Biochemist: The target is Csx1, a CRISPR-associated protein from Thermoprotei, possibly just one domain of it: MTSIVFNIGFSSEYVIKALTYRGVQGVNKVLLVTALAKDELSKKRNEDAINAILNYLNVVGIKNVKVLSVDVDTTFNKILLQLSEELGKIDDDIEFYLIGGMRILLLSLYYIAQILCKIKKVKVIAFDESMRTSYELLLSIPKIPTTPSQMELLKALSRRQSVAEISKNLNKSESTIIKQIESLGELIDCEKSGKTRECETAILGKVILNLIRGD

The starting design is a 65-residue minibinder: HNDFELIENAPSMDEAWERAFRYMRALQREFDALGGNATDADKAQYKANALRAYETLRRAYKRFQ

Backbone model:
């Protein structure tokens, strides 16, 4: 079972679109996170958005819904504390949809998601402004930095190669290459084809090469 | 072409949502016209039709991916 977390502001549209595109299979609970309104106009707009979302959730068959209003006129750590009290009660796997609402809540929920993914299954989904493209965001920081030998391997794997080819090209044993590939984890993509393993530097590995230049 | 076919075959997701919102506004108006006379079957049919529109939007979205 999955709980879904949305950050919201004055628009119901992004929630309705995101959940329509996801579908409701396996959804146990929806948590709507919003900033505590400080004036009557903002309060009314926020309530209207929440009510539209509640009507939608009723249509699609989701009855377990909670609204969390967060006081954002405080420190980042105190915002995290408020969020953690409700998010810590969720026993389900969690999907965060970080699309609308206040930026500080979006950033705070993303930070919380990076903590929670160490102890439970978590996803974070974002969309472009048009709601046409979704992105699943990274939740863990890959192991960084690399050694000079690991950087050499990342550069050498610019093209897909077998372990045997890499071994020849770098003049290192296959066992050494396998250990280095294992140490780089998600920075290298490998696929097995029968008894052979072909590897290539993953996109995240190319990101690391650009950021941590060994020149 | 029925309303769901028009939603599903829209040339963009923006048009699909516009067609779906137009359909759902009409659906809401018909349901509201029943007032206090709405039966449990009327309520179930309203929800089924609204749900079908959202499911159609989901299929359209996957086509555009």
């Amino acid at each position: 079972m999955t709980s879904i977390v949305f950050n919201i502001g004055f628009s119901s549209e992004y929630v309705i679109k995101a959940l329509t595109y996801r579908g409701v299979q396996g959804v146990n609970k929806v948590l709507l996170v919003t900033a505590l309104a400080k004036d009557e106009l903002s309060k009314k707009r926020n309530e209207d958005a929440i009510n539209a979302i509640l009507n939608y959730l009723n249509v699609v068959g989701i009855k377990n819904v909670k609204v969390l209003s967060v006081d954002v006129d405080t420190t980042f750590n105190k915002i995290l504390l408020q969020l953690s009290e409700e998010l810590g009660k969720i026993d389900d796997d969690i999907e965060f949809y970080l699309i609308g609402g206040m930026r500080i809540l979006l950033l705070s929920l993303y930070y919380i998601a990076q903590i929670l993914c160490k102890i439970k299954k978590v996803k974070v989904i974002a969309f472009d402004e048009s709601m046409r493209t979704s992105y699943e965001l990274l939740l863990s920081i890959p192991k960084i930095p690399t050694t000079p030998s690991q950087m050499e391997l990342l550069k050498a794997l610019s093209r897909r190669q077998s372990v045997a080819e890499i071994s020849k090209n770098l003049n290192k044993s296959e066992s050494t290459i396998i250990k280095q590939i294992e140490s780089l984890g998600e920075l290298i993509d490998c696929e097995k084809s029968g008894k052979t393993r072909e590897c290539e530097t993953a996109i995240l590995g190319k990101v690391i090469l650009n950021l941590i230049r060994g020149d | 072409h029925n309303d769901f076919e028009l939603i599903e075959n829209a040339p963009s997701m923006d048009e699909a949502w516009e067609r779906a919102f137009r359909y759902m506004r009409a659906l809401q108006r018909e349901f509201d016209a029943l007032g206090g006379n709405a039966t449990d079957a009327d309520k179930a049919q309203y929800k089924a039709n609204a749900l079908r529109a959202y499911e159609t939007l989901r299929r359209a979205y996957k086509r555009f991916q």

Structural biologist: Every structure and outcome here is a prediction, with no measured affinity behind it.

Biochemist: The first mutant combines M13I, A50W, L51M and R58H. What do the original residues touch?

Structural biologist: Binder M13, A50 and L51 rest on target Y21, V59 and V60, respectively. Binder R58 lies along target T20 through G23, hydrogen-bonding to the backbone of Y21 and R22. The set is expected to hurt badly, so the starting design remains the template. No reliable pose emerges. Histidine may lack arginine's reach, but no swap can be singled out.

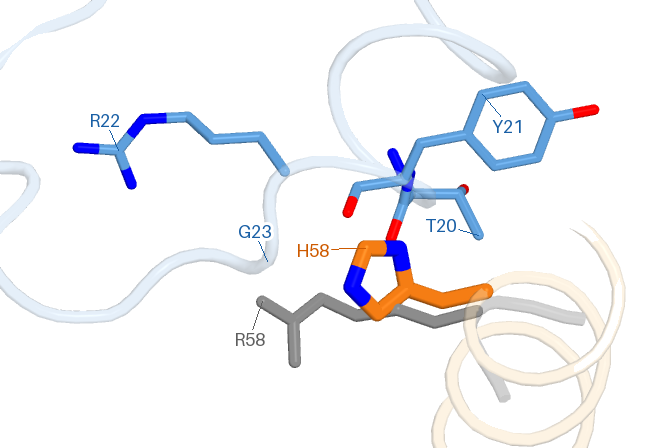
R58H overlaid on the template's pose near target T20 through G23, with the old side chain gray, the new one orange and the target blue. The close-ups each come from a single predicted structure, whose polar contacts are dashed; the discussion ignores those that don't recur across predictions.

Biochemist: What about Y61K alone?

Structural biologist: Y61, on the binder's third helix, packs against target Y21. Lysine is expected to hurt greatly. The binder finds no convincing placement, perhaps because a flexible, charged chain replaces a flat ring.

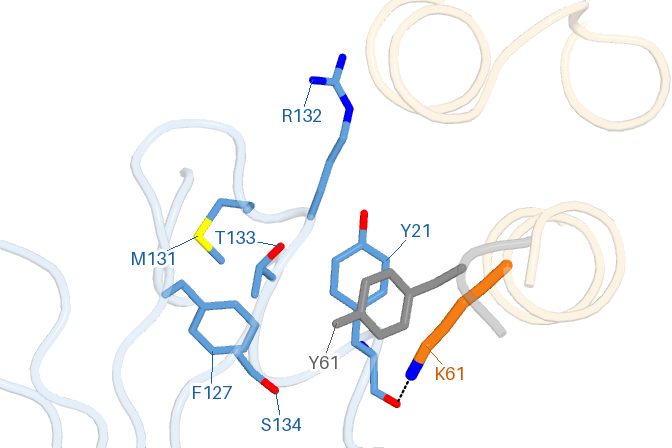
Y61K near target Y21, F127 and R132.

Biochemist: And Y61P, at that same contact with target Y21?

Structural biologist: Again we expect it to hurt severely. Proline still touches Y21, but the pose moves. Binder F21 gains target E13, I16 and K17, while binder Y54 leaves T20 and V59, and R58 loses its backbone bond to Y21. Proline probably distorts the helix.

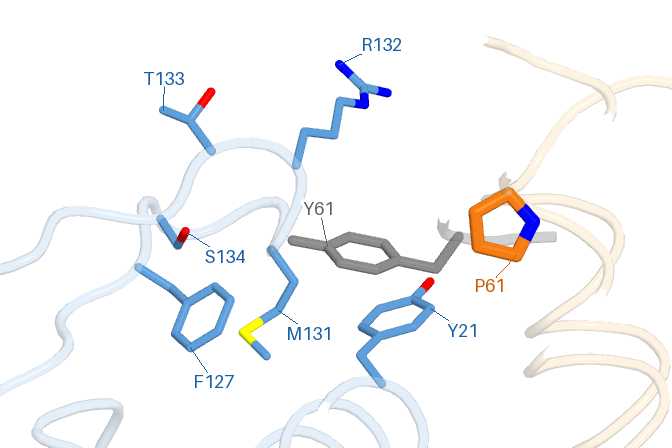
Y61P near target Y21, M131 and R132.

Biochemist: How does Y54N fare?

Structural biologist: Binder Y54, also on the third helix, covers target T20, Y56 and V59. This swap is expected to hurt a lot, and the docking becomes uncertain. Asparagine seems too small and polar for that largely hydrophobic patch.

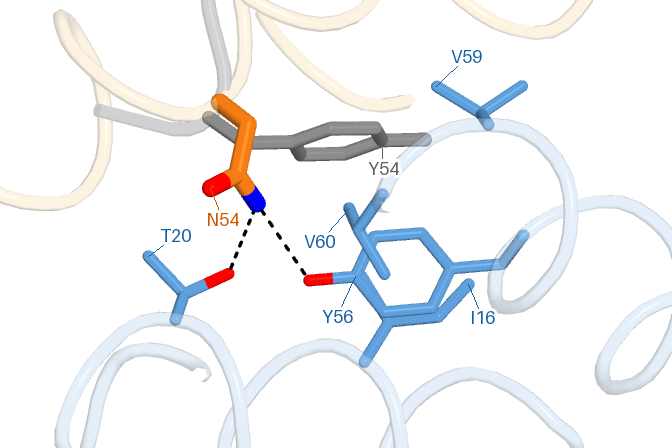
Y54N near target T20, Y56 and V59.

Biochemist: What happens with M13W?

Structural biologist: M13 leans on target Y21 from the binder's second helix. Tryptophan should hurt considerably. No dependable complex is predicted; the rigid double ring may not fit where methionine can bend.

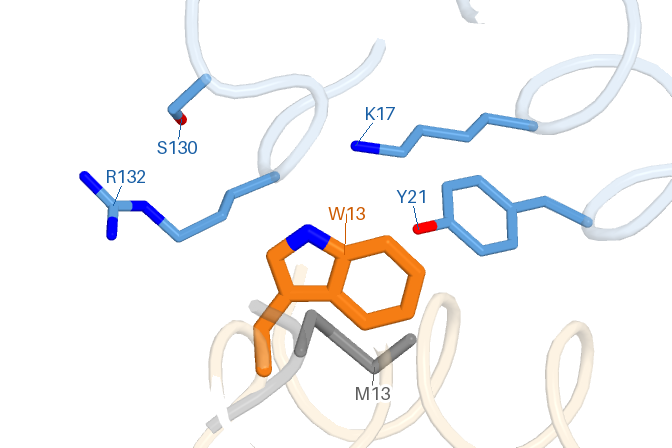
M13W overlaid on the template's pose near target K17, Y21 and R132.

Biochemist: Suppose Y54V replaces the ring lying on target T20, Y56 and V59?

Structural biologist: That is expected to hurt, though less than asparagine. Valine keeps T20 and Y56 and trades V59 for V60. Binder D14 gains a salt bridge to target R132, but R58 stops packing on target Y21 and R22. A small hydrophobe apparently fills in only partly for the ring.

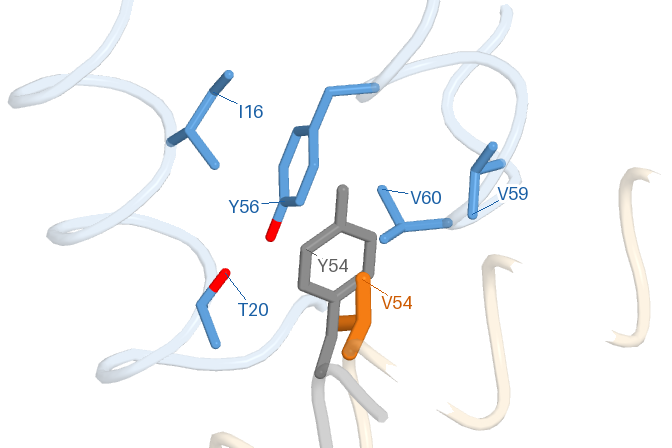
Y54V near target T20, Y56 and V60.

Biochemist: Take K47Y, A50F, Y54F and R58L together.

Structural biologist: Binder K47 grazes target N58 and V59, A50 touches V59, Y54 covers the Y56 patch, and R58 bonds to the target backbone. We expect the combination to hurt heavily. It yields no trustworthy pose. Leucine cannot make arginine's side-chain hydrogen bonds, which is one possible cause.

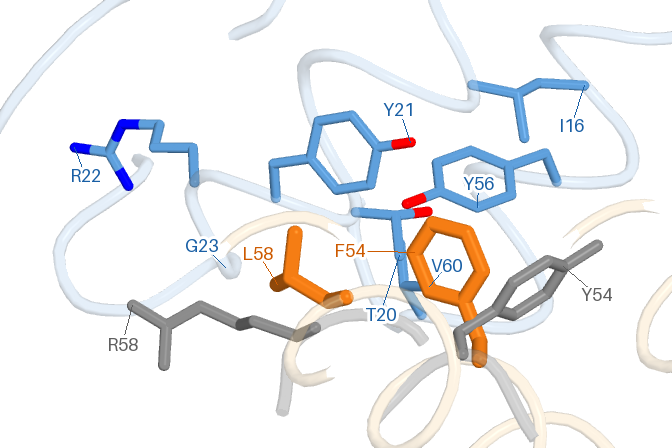
Y54F and R58L overlaid on the template's pose near target T20, R22 and Y56.

Biochemist: How about W17R, L51F, Y54L and Y61F?

Structural biologist: Binder W17 spans target I16, K17, T20 and Y21, hydrogen-bonding to Y21. The others touch target V60, the Y56 patch and Y21, respectively. This mutant is expected to hurt sharply, with no settled binding mode. Arginine beside target K17 could be repelled, though the other swaps may matter too.

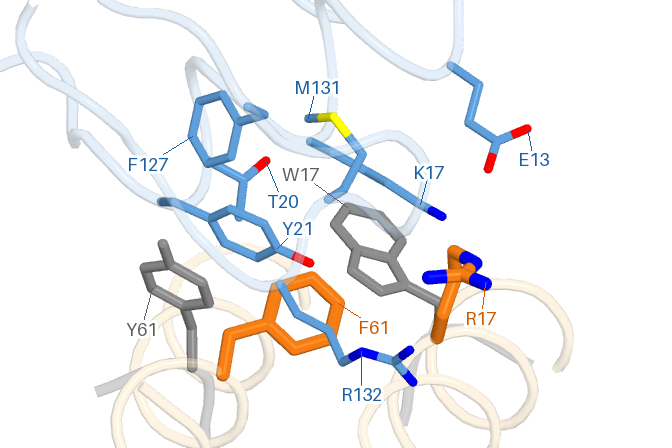
W17R and Y61F overlaid on the template's pose near target K17, T20 and Y21.

Biochemist: What does Y61M do to the packing against target Y21?

Structural biologist: It is expected to hurt binding a great deal. The model cannot place the binder with confidence, suggesting that hydrophobicity alone is insufficient here and that ring shape or hydrogen bonding matters.

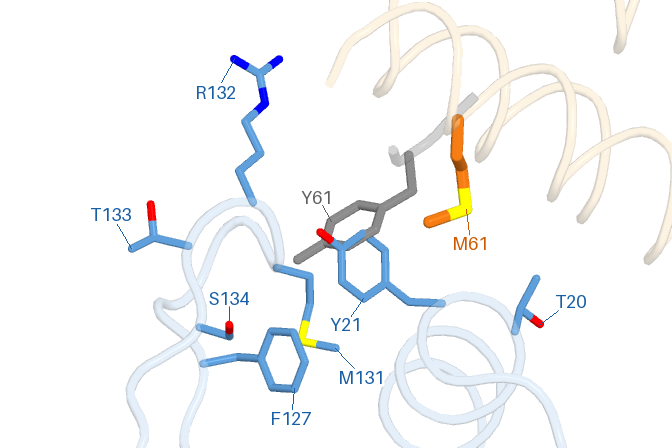
Y61M near target T20, Y21 and R132.

Biochemist: And A50Y by itself?

Structural biologist: The binder's alanine presents just a methyl group to target V59. Tyrosine should hurt markedly. No clear pose survives, possibly because a broad, stiff ring crowds the surface.

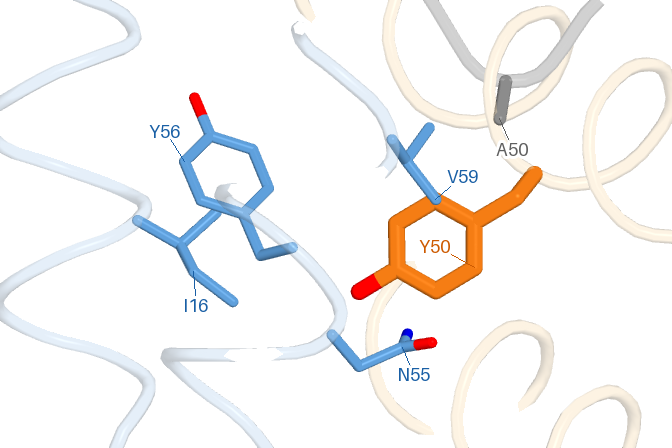
A50Y near target N55, Y56 and V59.

Biochemist: Consider A50L, Y54W, R58L and Y61R.

Structural biologist: Along the binder's third helix, the originals meet target V59, the Y56 patch, the T20 to G23 stretch and Y21. Replacing them is expected to hurt drastically. The placement is unreliable, plausibly because packing and backbone bonds are disturbed at once.

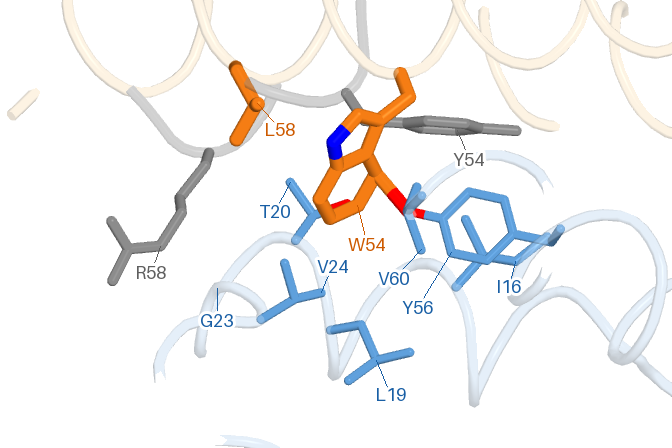
Y54W and R58L near target T20, G23 and Y56.

Biochemist: What about F21L?

Structural biologist: Binder F21, on the second helix, has no consistent contact with the template's partner. The swap is expected to help, and this mutant becomes the template. Leucine makes no steady target contact either, so contacts don't explain the gain. It might improve the binder's own packing.

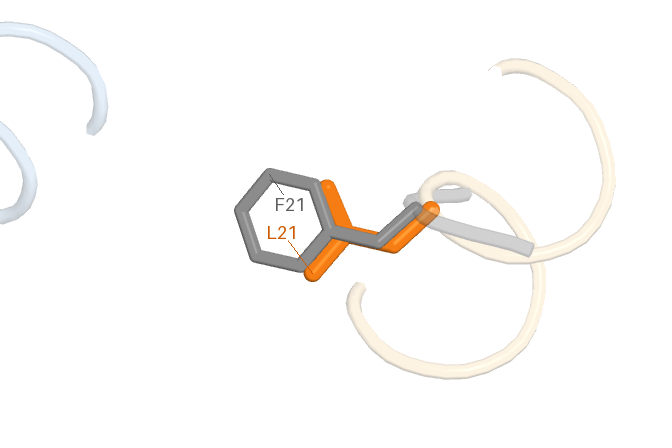
F21L, with no target residue close enough to be drawn.

Biochemist: With L21 in place, what do K47H, L51I, Y54T and R58K do?

Structural biologist: Binder K47 now packs on target N58, L51 on V60 and Y54 on the Y56 patch, while R58 retains its backbone bonds. The group is expected to hurt substantially, and no credible pose results. Threonine covers less than tyrosine, and lysine lacks arginine's forked tip; either could contribute.

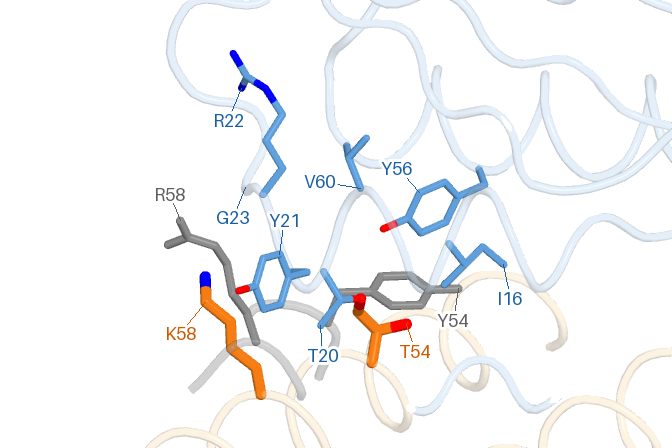
R58K and Y54T near target T20, R22 and Y56.

Biochemist: How do W17Y, L51F, Y54F and Y61W fare?

Structural biologist: Binder W17 spans target I16, K17, T20 and Y21, L51 meets V60, and Y54 covers the Y56 patch. Binder Y61 touches target Y21 and now R132, bonding to the latter's backbone. We expect these swaps to hurt badly. The complex is poorly defined, so aromatic character alone seems no guarantee of fit.

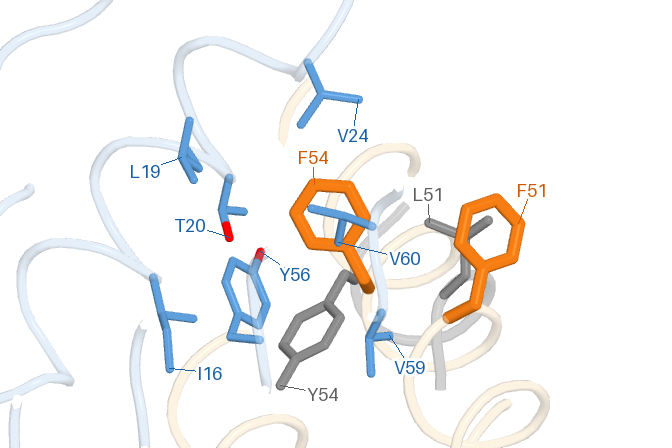
Y54F and L51F near target Y56, V59 and V60.

Biochemist: And Y54I, where the ring touches target T20, Y56 and V59?

Structural biologist: Isoleucine is expected to hurt, though not drastically. Like valine, it contacts T20, Y56 and V60, and binder L57 gains target T20. Both branched hydrophobes preserve a pose, but presumably neither matches tyrosine's broad face.

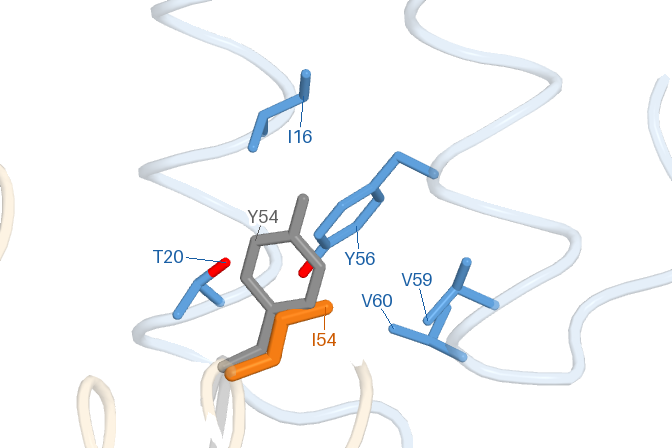
Y54I near target T20, Y56 and V60.

Biochemist: What happens with W17F, A20G, A50M and Y61H?

Structural biologist: Binder W17 packs on target I16, K17, T20 and Y21, with a hydrogen bond to Y21. A20 has no steady target contact, A50 touches V59, and Y61 meets Y21 and R132. Together the swaps are expected to help, and all enter the template.

The pose shifts. Binder F17 keeps target K17, T20 and Y21, M50 packs on V59, and G20 still has no steady contact. Binder H61 packs on target T20 and Y21 and bonds to the Y21 backbone. Elsewhere, binder L21 gains target E13 and I16, and D14 packs on R132, while M13 leaves Y21, L51 leaves V60 and Y54 leaves T20. Smaller rings may let the helices settle differently, but no swap earns individual credit.

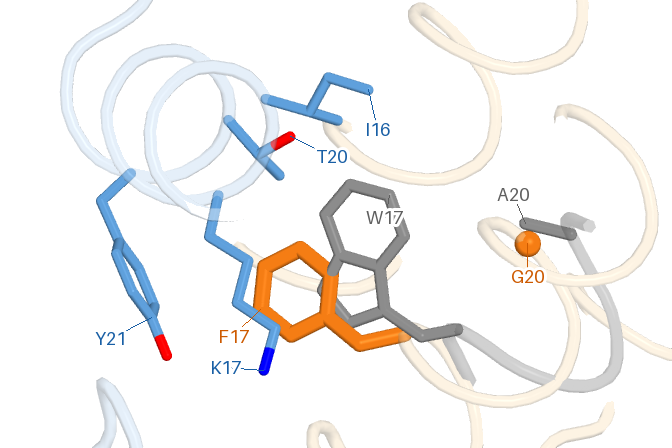
W17F and A20G near target I16, K17, T20 and Y21.

Biochemist: From there, what about D14Q, L21E, Q28G and K47M?

Structural biologist: Binder D14 forms a salt bridge with target R132, and L21 packs on E13 and I16. Binder Q28 brushes target N55, as K47 does N58 and V59. This set is expected to hurt severely, leaving no well-defined pose. Losing the salt bridge, placing a negative charge beside target E13 and loosening a helix with glycine are all plausible causes.

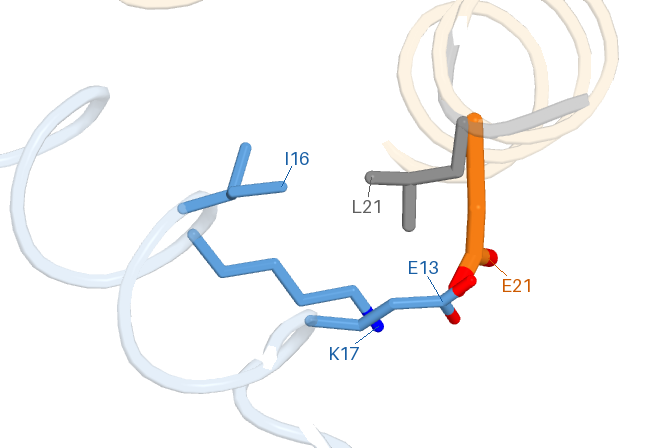
L21E overlaid on the template's pose near target E13, I16 and K17.

Biochemist: And F17W, L21Q, M50A and E55Q?

Structural biologist: Binder F17 sits on target K17, T20 and Y21, L21 on E13 and I16, and M50 on V59; E55 has no regular partner on the target. The mutant is expected to make little difference, so the template stays.

Binder W17 adds target I16 and E13, hydrogen-bonding to E13, and A50 keeps V59. Neither glutamine holds a steady contact. Binder M13 regains target Y21, and Y46 and K47 bond to N55 and the N58 backbone. However, binder D14 loses its packing on target R132, and M24 leaves I16 and Y56. Gains and losses may cancel.

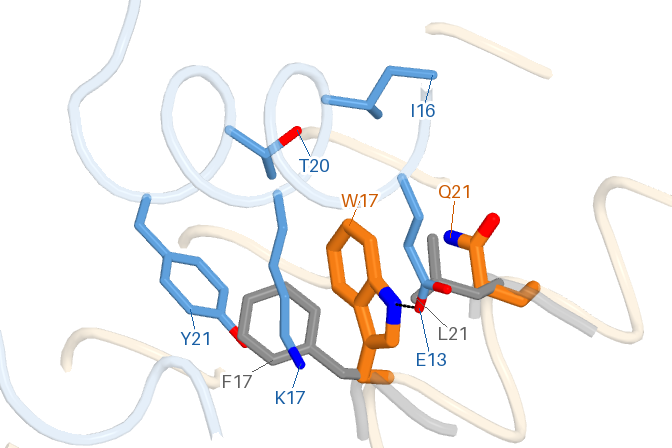
F17W and L21Q near target E13, I16, K17 and Y21.

Biochemist: Which design comes out best overall?

Structural biologist: The one carrying W17F, A20G, F21L, A50M and Y61H. It has a confidently modelled interface and is predicted to bind far better than the start: HNDFELIENAPSMDEAFERGLRYMRALQREFDALGGNATDADKAQYKANMLRAYETLRRAHKRFQ

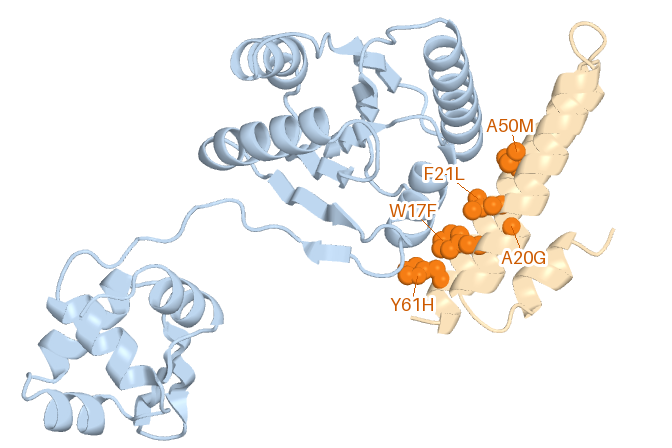
The final complex, with the target pale blue, the binder pale orange and the changed side chains as orange spheres.

Biochemist: So what does this target want from a binder?

Structural biologist: The predictions favor two helices covering target I16, T20 and Y21 and the neighboring Y56, V59 and V60. On the binder's second helix, that means phenylalanine or tryptophan at 17 against target Y21, with L21 and M24 against I16. Binder D14 and R25 add salt bridges to target R132 and E13, though neither is tested alone.

On the third helix, they favor tyrosine at 54 against target Y56 and V60, and methionine or alanine at 50 against V59. Arginine at 58 reaches the target backbone at T20, but is only ever replaced alongside other swaps. Position 61 suits a ring that can hydrogen-bond beside target Y21: histidine in the best design, tyrosine earlier.

They argue against tryptophan at binder position 13, tyrosine at 50, asparagine or branched aliphatic residues at 54, and lysine, methionine or proline at 61.